Student: The target is a bacterial phosphoglycerate mutase: MGKLYMIRHGQASFGSENYDRLSEMGGEQSRTLANHMLAIGLAPDALYSGAMERQKDTARAMVDLYGERGVSLPGLRIEAAFNEYSSREIIVSYVEDLAGEDPSLAADLANFYSDRKAFQRVFEKILIRWVTGRYRKPGIVTWEAFRDRVNDGLKRIISENGRGRTIVIFTSGGPISAVIQTALGLSDENALRVAWQIANSSVTKFVYDGERLTLAAFNETAHLTLKKDPALVTYR

The starting minibinder is: HSTPAEKEEALKKLAKVMGPEDALLAVRILRIVKKALEEAGEWNDESRNRTYNRVIDAAGVTDPDERKEMARLFDILLS

Structure prediction before any mutation:
């Protein structure tokens, strides 16, 4: 049986979306994860990251630490199939239509830039409507197309590596939830709600056997909670 | 009332400060909020300034002259 580890990138810099980089917290989370993986003897046969800078920066912490300790790793391969969807593009494209349908959205939009709860309510309302497929927009990826891209990329990776391998993929909440959706047969809405629970630098584990994929562990953060600093557990 | 050409120029200037996607999102949100406050009879100098300042603060702009320029751009874009 093969093993698949999917890791959500460390915390990204908020307000620096023109710079797809880790925050200082994201760097600490990534180094903490790298030390944990080394301590438990995780030895990947294949190592992948999506193409986003925050994903690659998270993977680099593992590569740097293992290199410093003289522990061999396969070369890091970049796989764009594991890129996150652009929530910014989705929100821009849908916000006016949805404000017309849901008058309460305007109240939350008044506080969008000043209140995290208002931001979160707007974000959730728009993304739920996006994944239900009722609001297709030209030029905007559908959840179905995004999910299919991620799952096709995973099928290629599993085929390239074969049976009984340990594969590590640095990615984002969206791709992880798409794979969980496929493994468990989740609805589109529940896949999205699962994505919202995935913490920065968390580890989600699957077992694979040919095309069969089984969820073995979800959203593990023990490497962070052992630090006894609740601020290390973030979801951005 | 600002012309389409004036609005296009204002959006380009705003995009230099916030980036093009963030500028477009901010303008769309501000239009929705302005419309809602107008329908409630609550769009006035105080609520407008408060609404604009939330966006300007989030953009990280602290220089008073730059803040005034952003407010001016919003007035053009929402006119």
């Amino acid at each position: 049986m093969g093993k698949l580890y999917m890791i959500r990138h460390g915390q990204a810099s908020f307000g620096s979306e023109n710079y797809d980089r880790l925050s200082e917290m994201g760097g600490e989370q990534s180094r903490t994860l790298a030390n944990h993986m080394l301590a438990i003897g995780l030895a990947p046969d294949a190592l992948y990251s999506g193409a986003m800078e925050r994903q690659k920066d998270t993977a680099r912490a593992m590569v740097d630490l293992y290199g410093e300790r003289g522990v061999s790793l396969p070369g890091l391969r970049i796989e764009a199939a594991f890129n996150e969807y652009s929530s910014r593009e989705i929100i821009v494209s849908y916000v006016e239509d949805l404000a017309g349908e849901d008058p309460s959205l305007a109240a939350d939009l008044a506080n969008f830039y000043s209140d995290r709860k208002a931001f979160q309510r707007v974000f959730e309302k728009i993304l739920i409507r996006w994944v239900t497929g009722r609001y297709r927009k030209p030029g905007i990826v559908t959840w179905e197309a995004f999910r299919d891209r991620v799952n096709d990329g995973l099928k290629r990776i599993i085929s390239e590596n074969g049976r009984g391998r340990t594969i590590v993929i640095f990615t984002s909440g969206g791709p992880i939830s798409a794979v969980i959706q496929t493994a468990l047969g989740l609805s589109d809405e529940n896949a999205l709600r699962v994505a919202w629970q995935i913490a920065n630098s968390s580890v989600t584990k699957f077992v694979y056997d040919g095309e069969r994929l089984t969820l073995a562990a979800f959203n593990e953060t023990a490497h962070l909670t052992l630090k006894k600093d609740p601020a290390l557990v973030t979801y951005r | 009332h600002s012309t389409p050409a004036e609005k296009e120029e204002a959006l380009k200037k705003l995009a230099k400060v916030m980036g093009p996607e963030d500028a477009l999102l901010a303008v769309r949100i501000l239009r929705i909020v302005k419309k809602a406050l107008e329908e409630a009879g609550e769009w006035n100098d105080e609520s407008r300034n408060r609404t604009y300042n939330r966006v300007i603060d989030a953009a990280g702009v602290t220089d008073p002259d730059e803040r005034k320029e952003m407010a001016r751009l919003f007035d053009i874009l929402l006119s």

Tutor: Every structure and every effect on binding here comes from computation, not from experiment.

Student: The first step is A26→V. How should it rank in predicted binding against the template, meaning the best design so far?

Tutor: Far below. The binder's A26, on its second helix, just grazes the target's Y113, and with valine the model cannot place the binder reliably. There is probably too little room for a branched side chain. We keep the starting design.

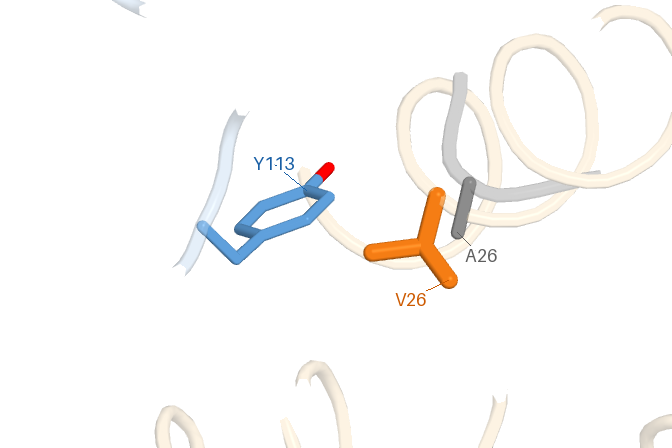
A26→V beside the target's Y113, with the old side chain gray, the new one orange and target residues blue. These views use one predicted model apiece and draw its polar contacts as dashes; the text follows the consensus of the predictions, so the two can differ.

Student: Claim: the E21→K variant and the template are predicted to bind about equally. True or false?

Tutor: True. The binder's E21, also on helix 2, rests against the target's R88 and sits near the like charge of its E89. Lysine keeps the R88 contact and removes that repulsion, but brings a positive charge beside arginine, so the effects may cancel. E21 stays.

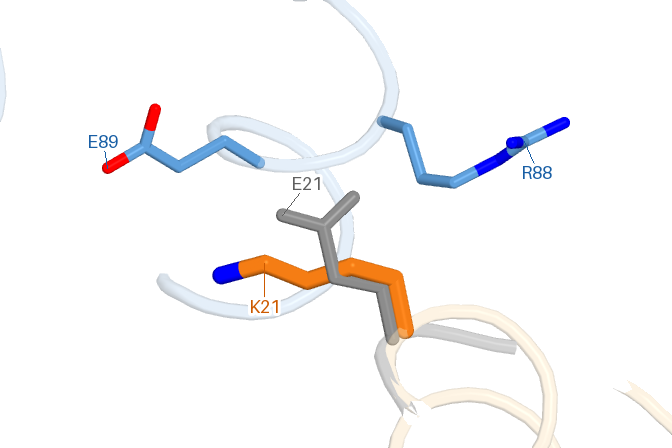
E21→K with the target's R88 and E89.

Student: Weaker or stronger in prediction: the binder with R54→H?

Tutor: Much weaker. From helix 3, the binder's R54 hydrogen-bonds to the backbone of the target's A110 and lies against its S114. With histidine, no dependable binding arrangement emerges. The shorter side chain likely cannot reach that backbone.

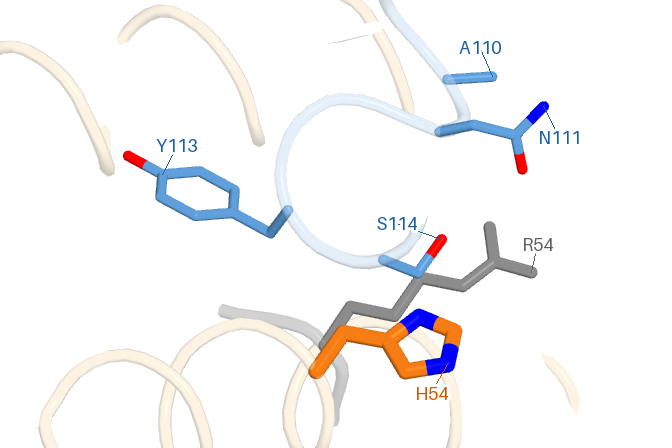
R54→H with the target's A110, N111, Y113 and S114.

Student: Where does R28→V stand relative to the template in predicted binding?

Tutor: Behind it. The binder's R28, on helix 2, hydrogen-bonds to the backbone of the target's V92 and lies along V92 and E96. Valine cannot make that bond and only brushes the target's V92, V95 and E96. The binder's V33 also loses touch with the target's A110. Arginine's reach and polar tip both seem useful.

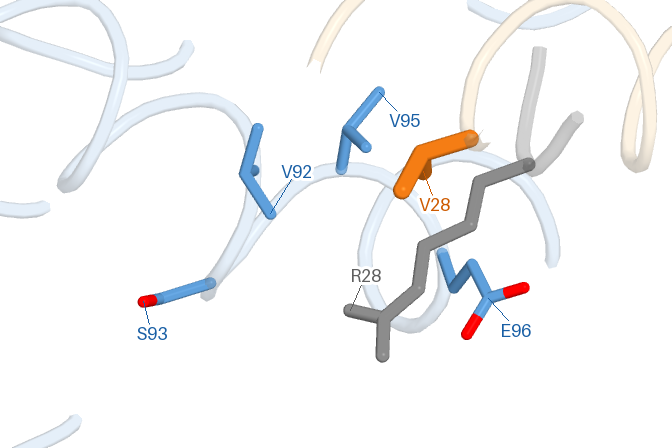
R28→V with the target's V92, S93, V95 and E96.

Student: How should L77→N rank in the predictions?

Tutor: Above the template. Position 77 is on the binder's fourth helix, and neither leucine nor asparagine makes lasting contact with the target. A polar residue might suit that part of the binder better, but the contacts do not explain the gain. The template now carries N77.

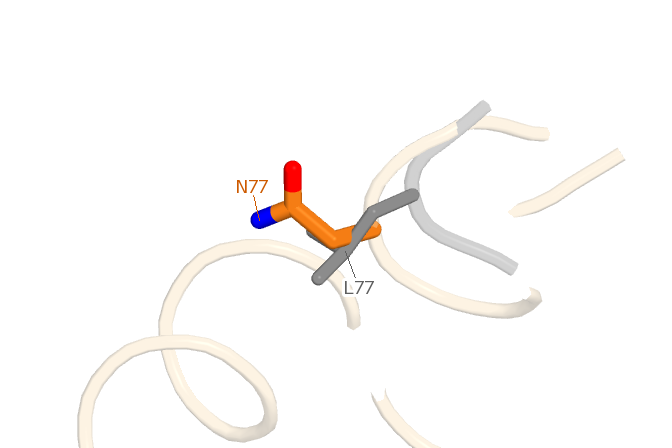
L77→N, with no target residue close enough to draw.

Student: Claim: D22→Y leaves predicted binding about the same. True or false?

Tutor: False; it is predicted to bind far worse. The binder's D22, on helix 2, sits against the target's R88 and forms a salt bridge with it. With tyrosine, the binder's placement becomes uncertain. The change removes a charge and adds a large ring, and this step alone cannot separate the two.

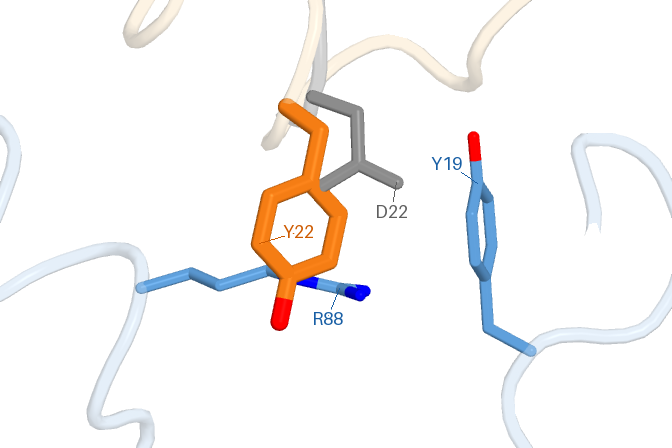
D22→Y laid onto the earlier design's pose, with the target's Y19 and R88.

Student: Is the binder with V33→L expected to be weaker or stronger?

Tutor: Much weaker. The binder's V33, on helix 2, nestles against the target's L109 and A110. Leucine touches the same residues, and the binder's E21 even gains a hydrogen bond to the target's S86. The contacts leave the drop unexplained, though a longer side chain may fit this spot poorly.

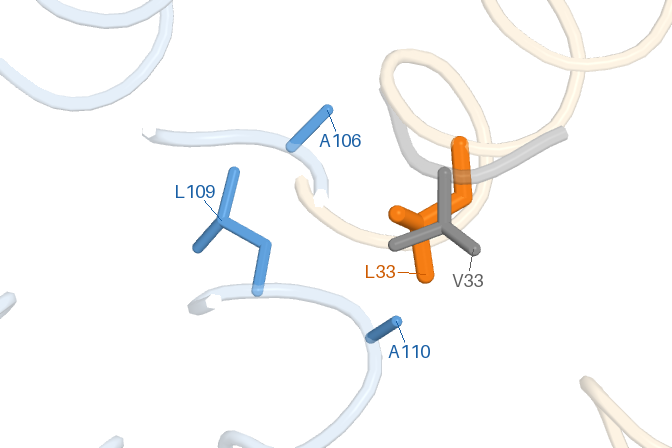
V33→L with the target's A106, L109 and A110.

Student: Where do the predictions put D22→S relative to the template?

Tutor: Level with it. Serine gives up the salt bridge but hydrogen-bonds to the target's E17 and R88. A small polar residue can apparently stand in for aspartate, which suggests that tyrosine's trouble is its bulk more than the missing charge. The template keeps D22.

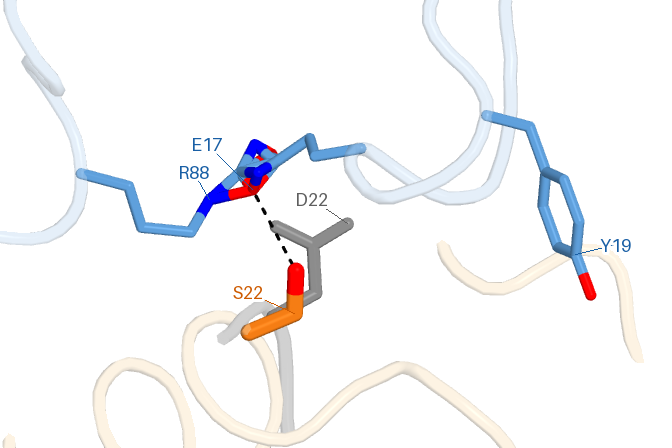
D22→S with the target's E17, Y19 and R88.

Student: How should V33→G rank in modelled binding?

Tutor: Far below the template. Glycine has no side chain, so the contacts with the target's L109 and A110 disappear, and it also tends to destabilize helices. Since leucine fares badly too, this position seems to need something close to valine's size and shape.

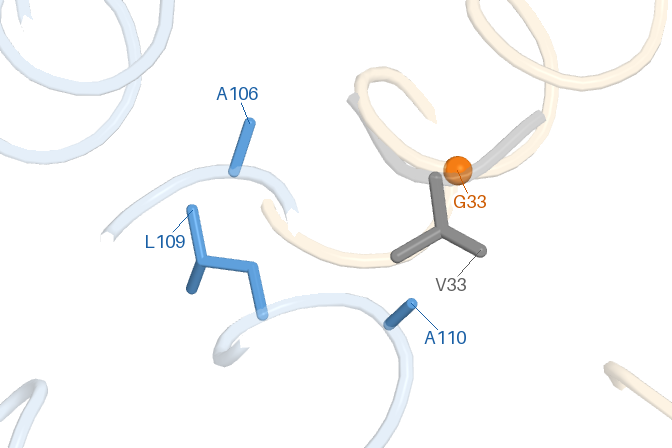
V33→G with the target's A106, L109 and A110.

Student: Claim: the V55→W variant is predicted to bind about as well as the template. True or false?

Tutor: False; its predicted binding is far worse. The binder's V55, on helix 3, presses against the target's Y113. Tryptophan finds no lasting contact, and the binder shifts. Its L25 leaves the target's F112, and its R54 loses both the bond to the target's A110 and the contact with S114. The large ring probably forces the partners out of register.

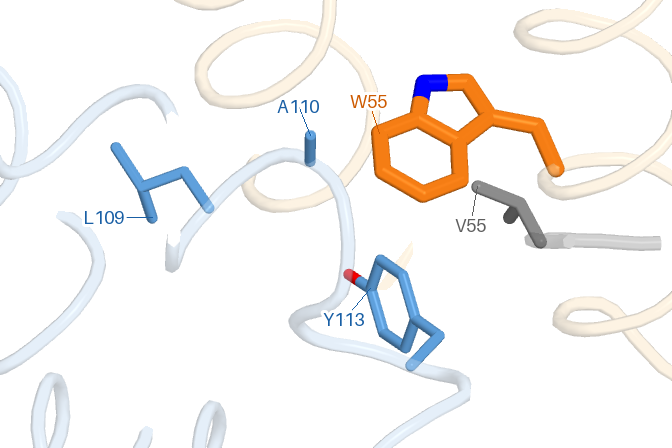
V55→W with the target's L109, A110 and Y113.

Student: Weaker or stronger, as computed: the binder with T51→S?

Tutor: Stronger. Position 51 is on the binder's helix 3, and neither threonine nor serine touches the target consistently. Dropping a methyl group could subtly alter how the helix sits, but no contact accounts for the result. S51 joins N77 in the template.

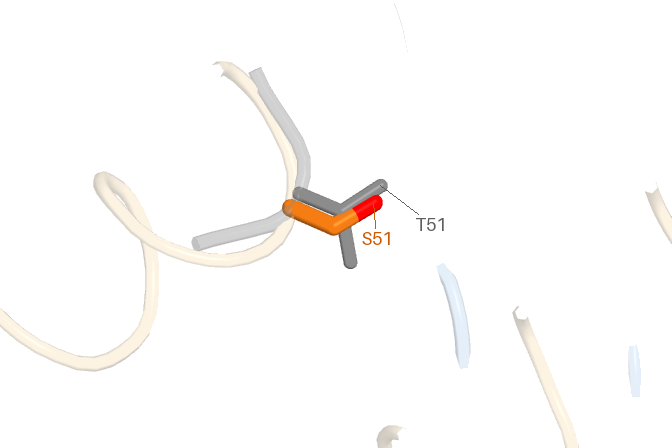
T51→S, with no target residue near enough to show.

Student: Where does I29→L stand in predicted binding?

Tutor: Far behind the template. The binder's I29, on helix 2, fits against a hydrophobic patch formed by the target's L109, F112 and Y113. With leucine, the model reaches no trustworthy complex. The two side chains are the same size but branch at different carbons, so shape appears to matter here.

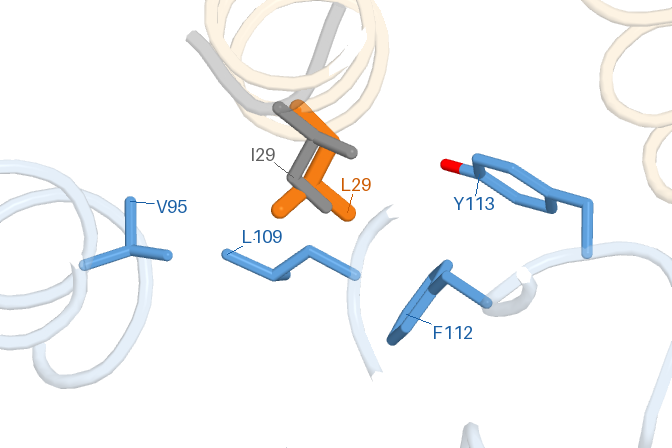
I29→L with the target's V95, L109, F112 and Y113.

Student: How should R28→Y rank in the predictions?

Tutor: Far below the template. In the current design, the binder's R28 forms a salt bridge with the target's E96 as well as its bond to the V92 backbone. With tyrosine, the binding geometry is left in doubt. Neither valine nor a rigid, uncharged ring seems able to replace a long, flexible, positive side chain.

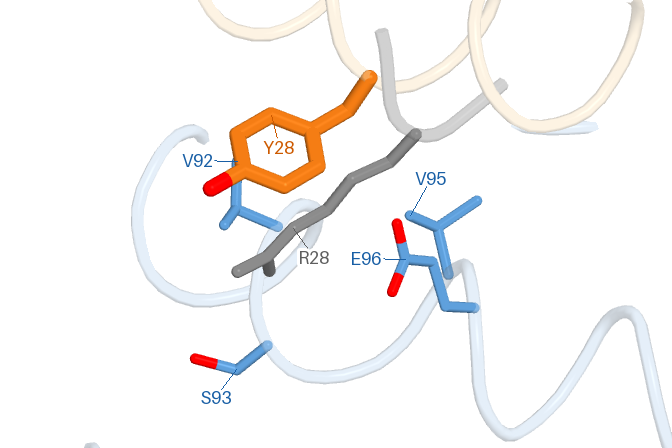
R28→Y with the target's V92, S93, V95 and E96.

Student: Claim: L24→F makes little difference to predicted binding. True or false?

Tutor: False; the variant is predicted to bind worse. The binder's L24, on helix 2, leans on the target's V92, and so does phenylalanine. The ring gains no new partner. It may fit valine less neatly, but the contacts alone do not show why.

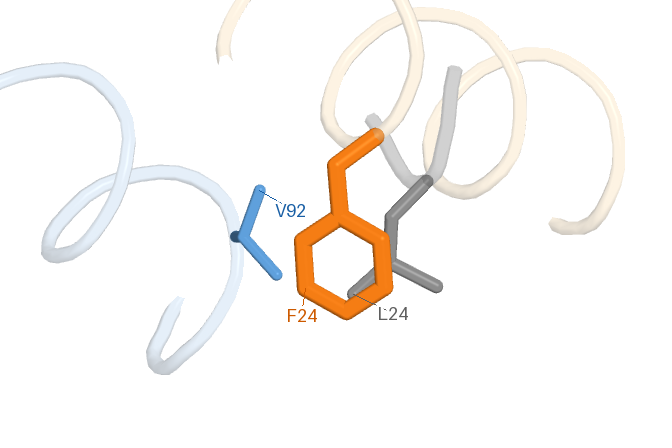
L24→F beside the target's V92.

Student: Weaker or stronger in the model: the binder with I29→T?

Tutor: Much weaker. Threonine still touches the target's L109 and Y113 but no longer reaches F112. It branches where isoleucine does, yet is shorter and puts a hydroxyl against a greasy surface. Together with the leucine result, this suggests the patch needs isoleucine's length, shape and nonpolar character.

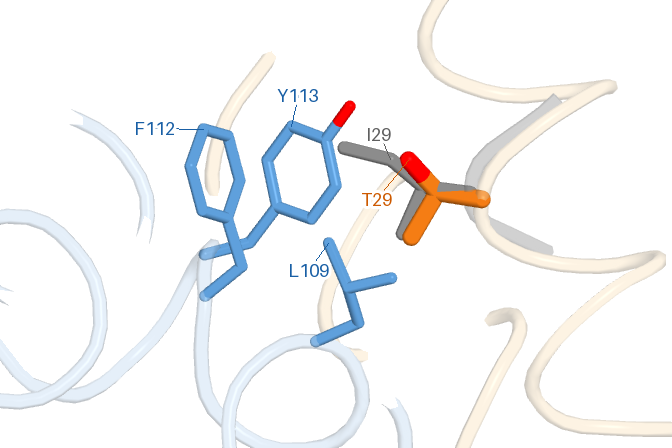
I29→T with the target's L109, F112 and Y113.

Student: Where does E21→L stand relative to the template in computed binding?

Tutor: Ahead of it. In the template, the binder's E21 sits near the target's negative E89. Leucine removes that repulsion and settles against both R88 and E89, presumably along their carbon stems. Lysine also removes the negative charge without a gain, so the likely benefit is close contact with no charge to oppose either neighbor. L21 is carried forward.

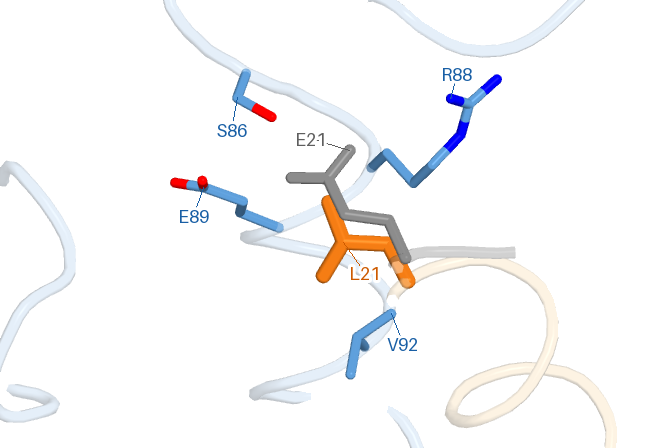
E21→L with the target's S86, R88, E89 and V92.

Student: How should L25→V rank in predicted binding?

Tutor: Below the template. The binder's L25, on helix 2, contacts the target's I91, V92 and F112. Valine keeps I91 and picks up R88 but loses V92 and F112, while the binder's I32 slips away from the target's A106. The shorter side chain probably leaves this hydrophobic hollow underfilled.

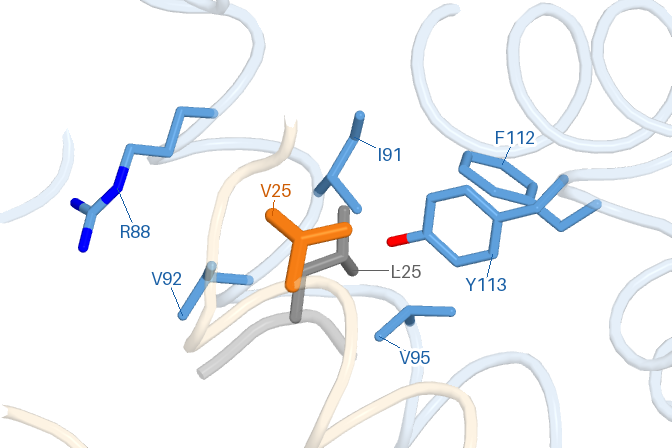
L25→V with the target's R88, I91, V92, V95, F112 and Y113.

Student: Claim: the L24→R variant and the template are expected to bind about equally. True or false?

Tutor: False; the variant is expected to bind far worse. Arginine still touches the target's V92, but the binder's R31 loses its salt bridge with the target's E96. An extra positive charge near the binder's R28 and R31 may unsettle them. With phenylalanine also worse, a moderately sized aliphatic side chain seems to suit position 24.

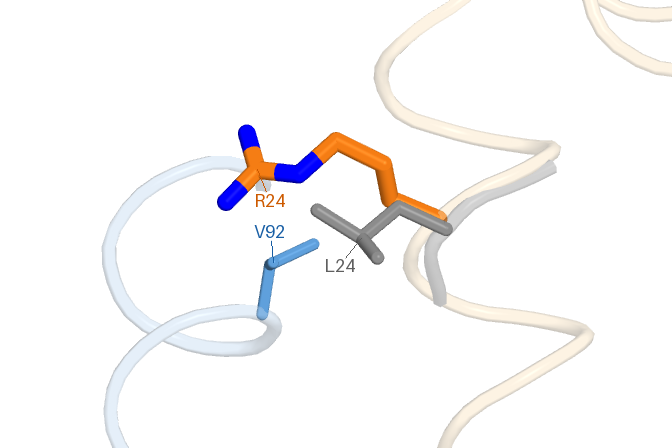
L24→R beside the target's V92.

Student: Which design is best overall?

Tutor: The one carrying E21→L, T51→S and L77→N. It is predicted to bind far better than the starting design, with a confidently modelled interface. Its sequence is: HSTPAEKEEALKKLAKVMGPLDALLAVRILRIVKKALEEAGEWNDESRNRSYNRVIDAAGVTDPDERKEMARLFDINLS

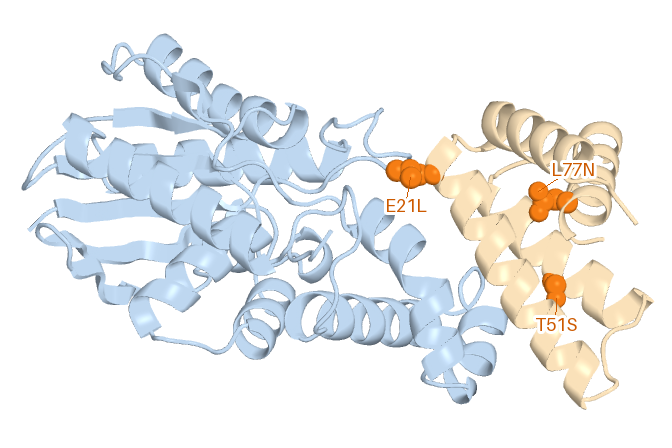
The whole final complex, with the target pale blue, the binder pale orange and the side chains that differ from the start as orange spheres.

Student: What does this target want from a binder?

Tutor: The predictions favor a closely fitted hydrophobic face on helix 2. That means leucines at binder positions 24 and 25 against the target's V92, with L25 also reaching I91 and F112. It means isoleucine at 29 against the target's L109, F112 and Y113, and valine at 33 against its L109 and A110. The binder's I32 spans the target's V95, E96, A99, A106 and L109, though no step tests it. Around the target's Y113, the binder has small residues: A26, V55 and the untested A58.

Beside that core, the predictions favor arginines at binder positions 28 and 54, which bond to the target's backbone at V92 and A110. The binder's R28 and R31 also pair with the target's E96. Near the target's R88, position 22 takes aspartate or serine, and position 21 does better with leucine than with either charged residue tried. S51 and N77 improve predicted binding for reasons the contacts do not reveal.

What the predictions argue against is added bulk at 22, 24, 26, 33 or 55, shorter side chains at 25, 29 or 33, and replacing R28 or R54. Even a change as mild as isoleucine to leucine at 29 carries a large predicted cost.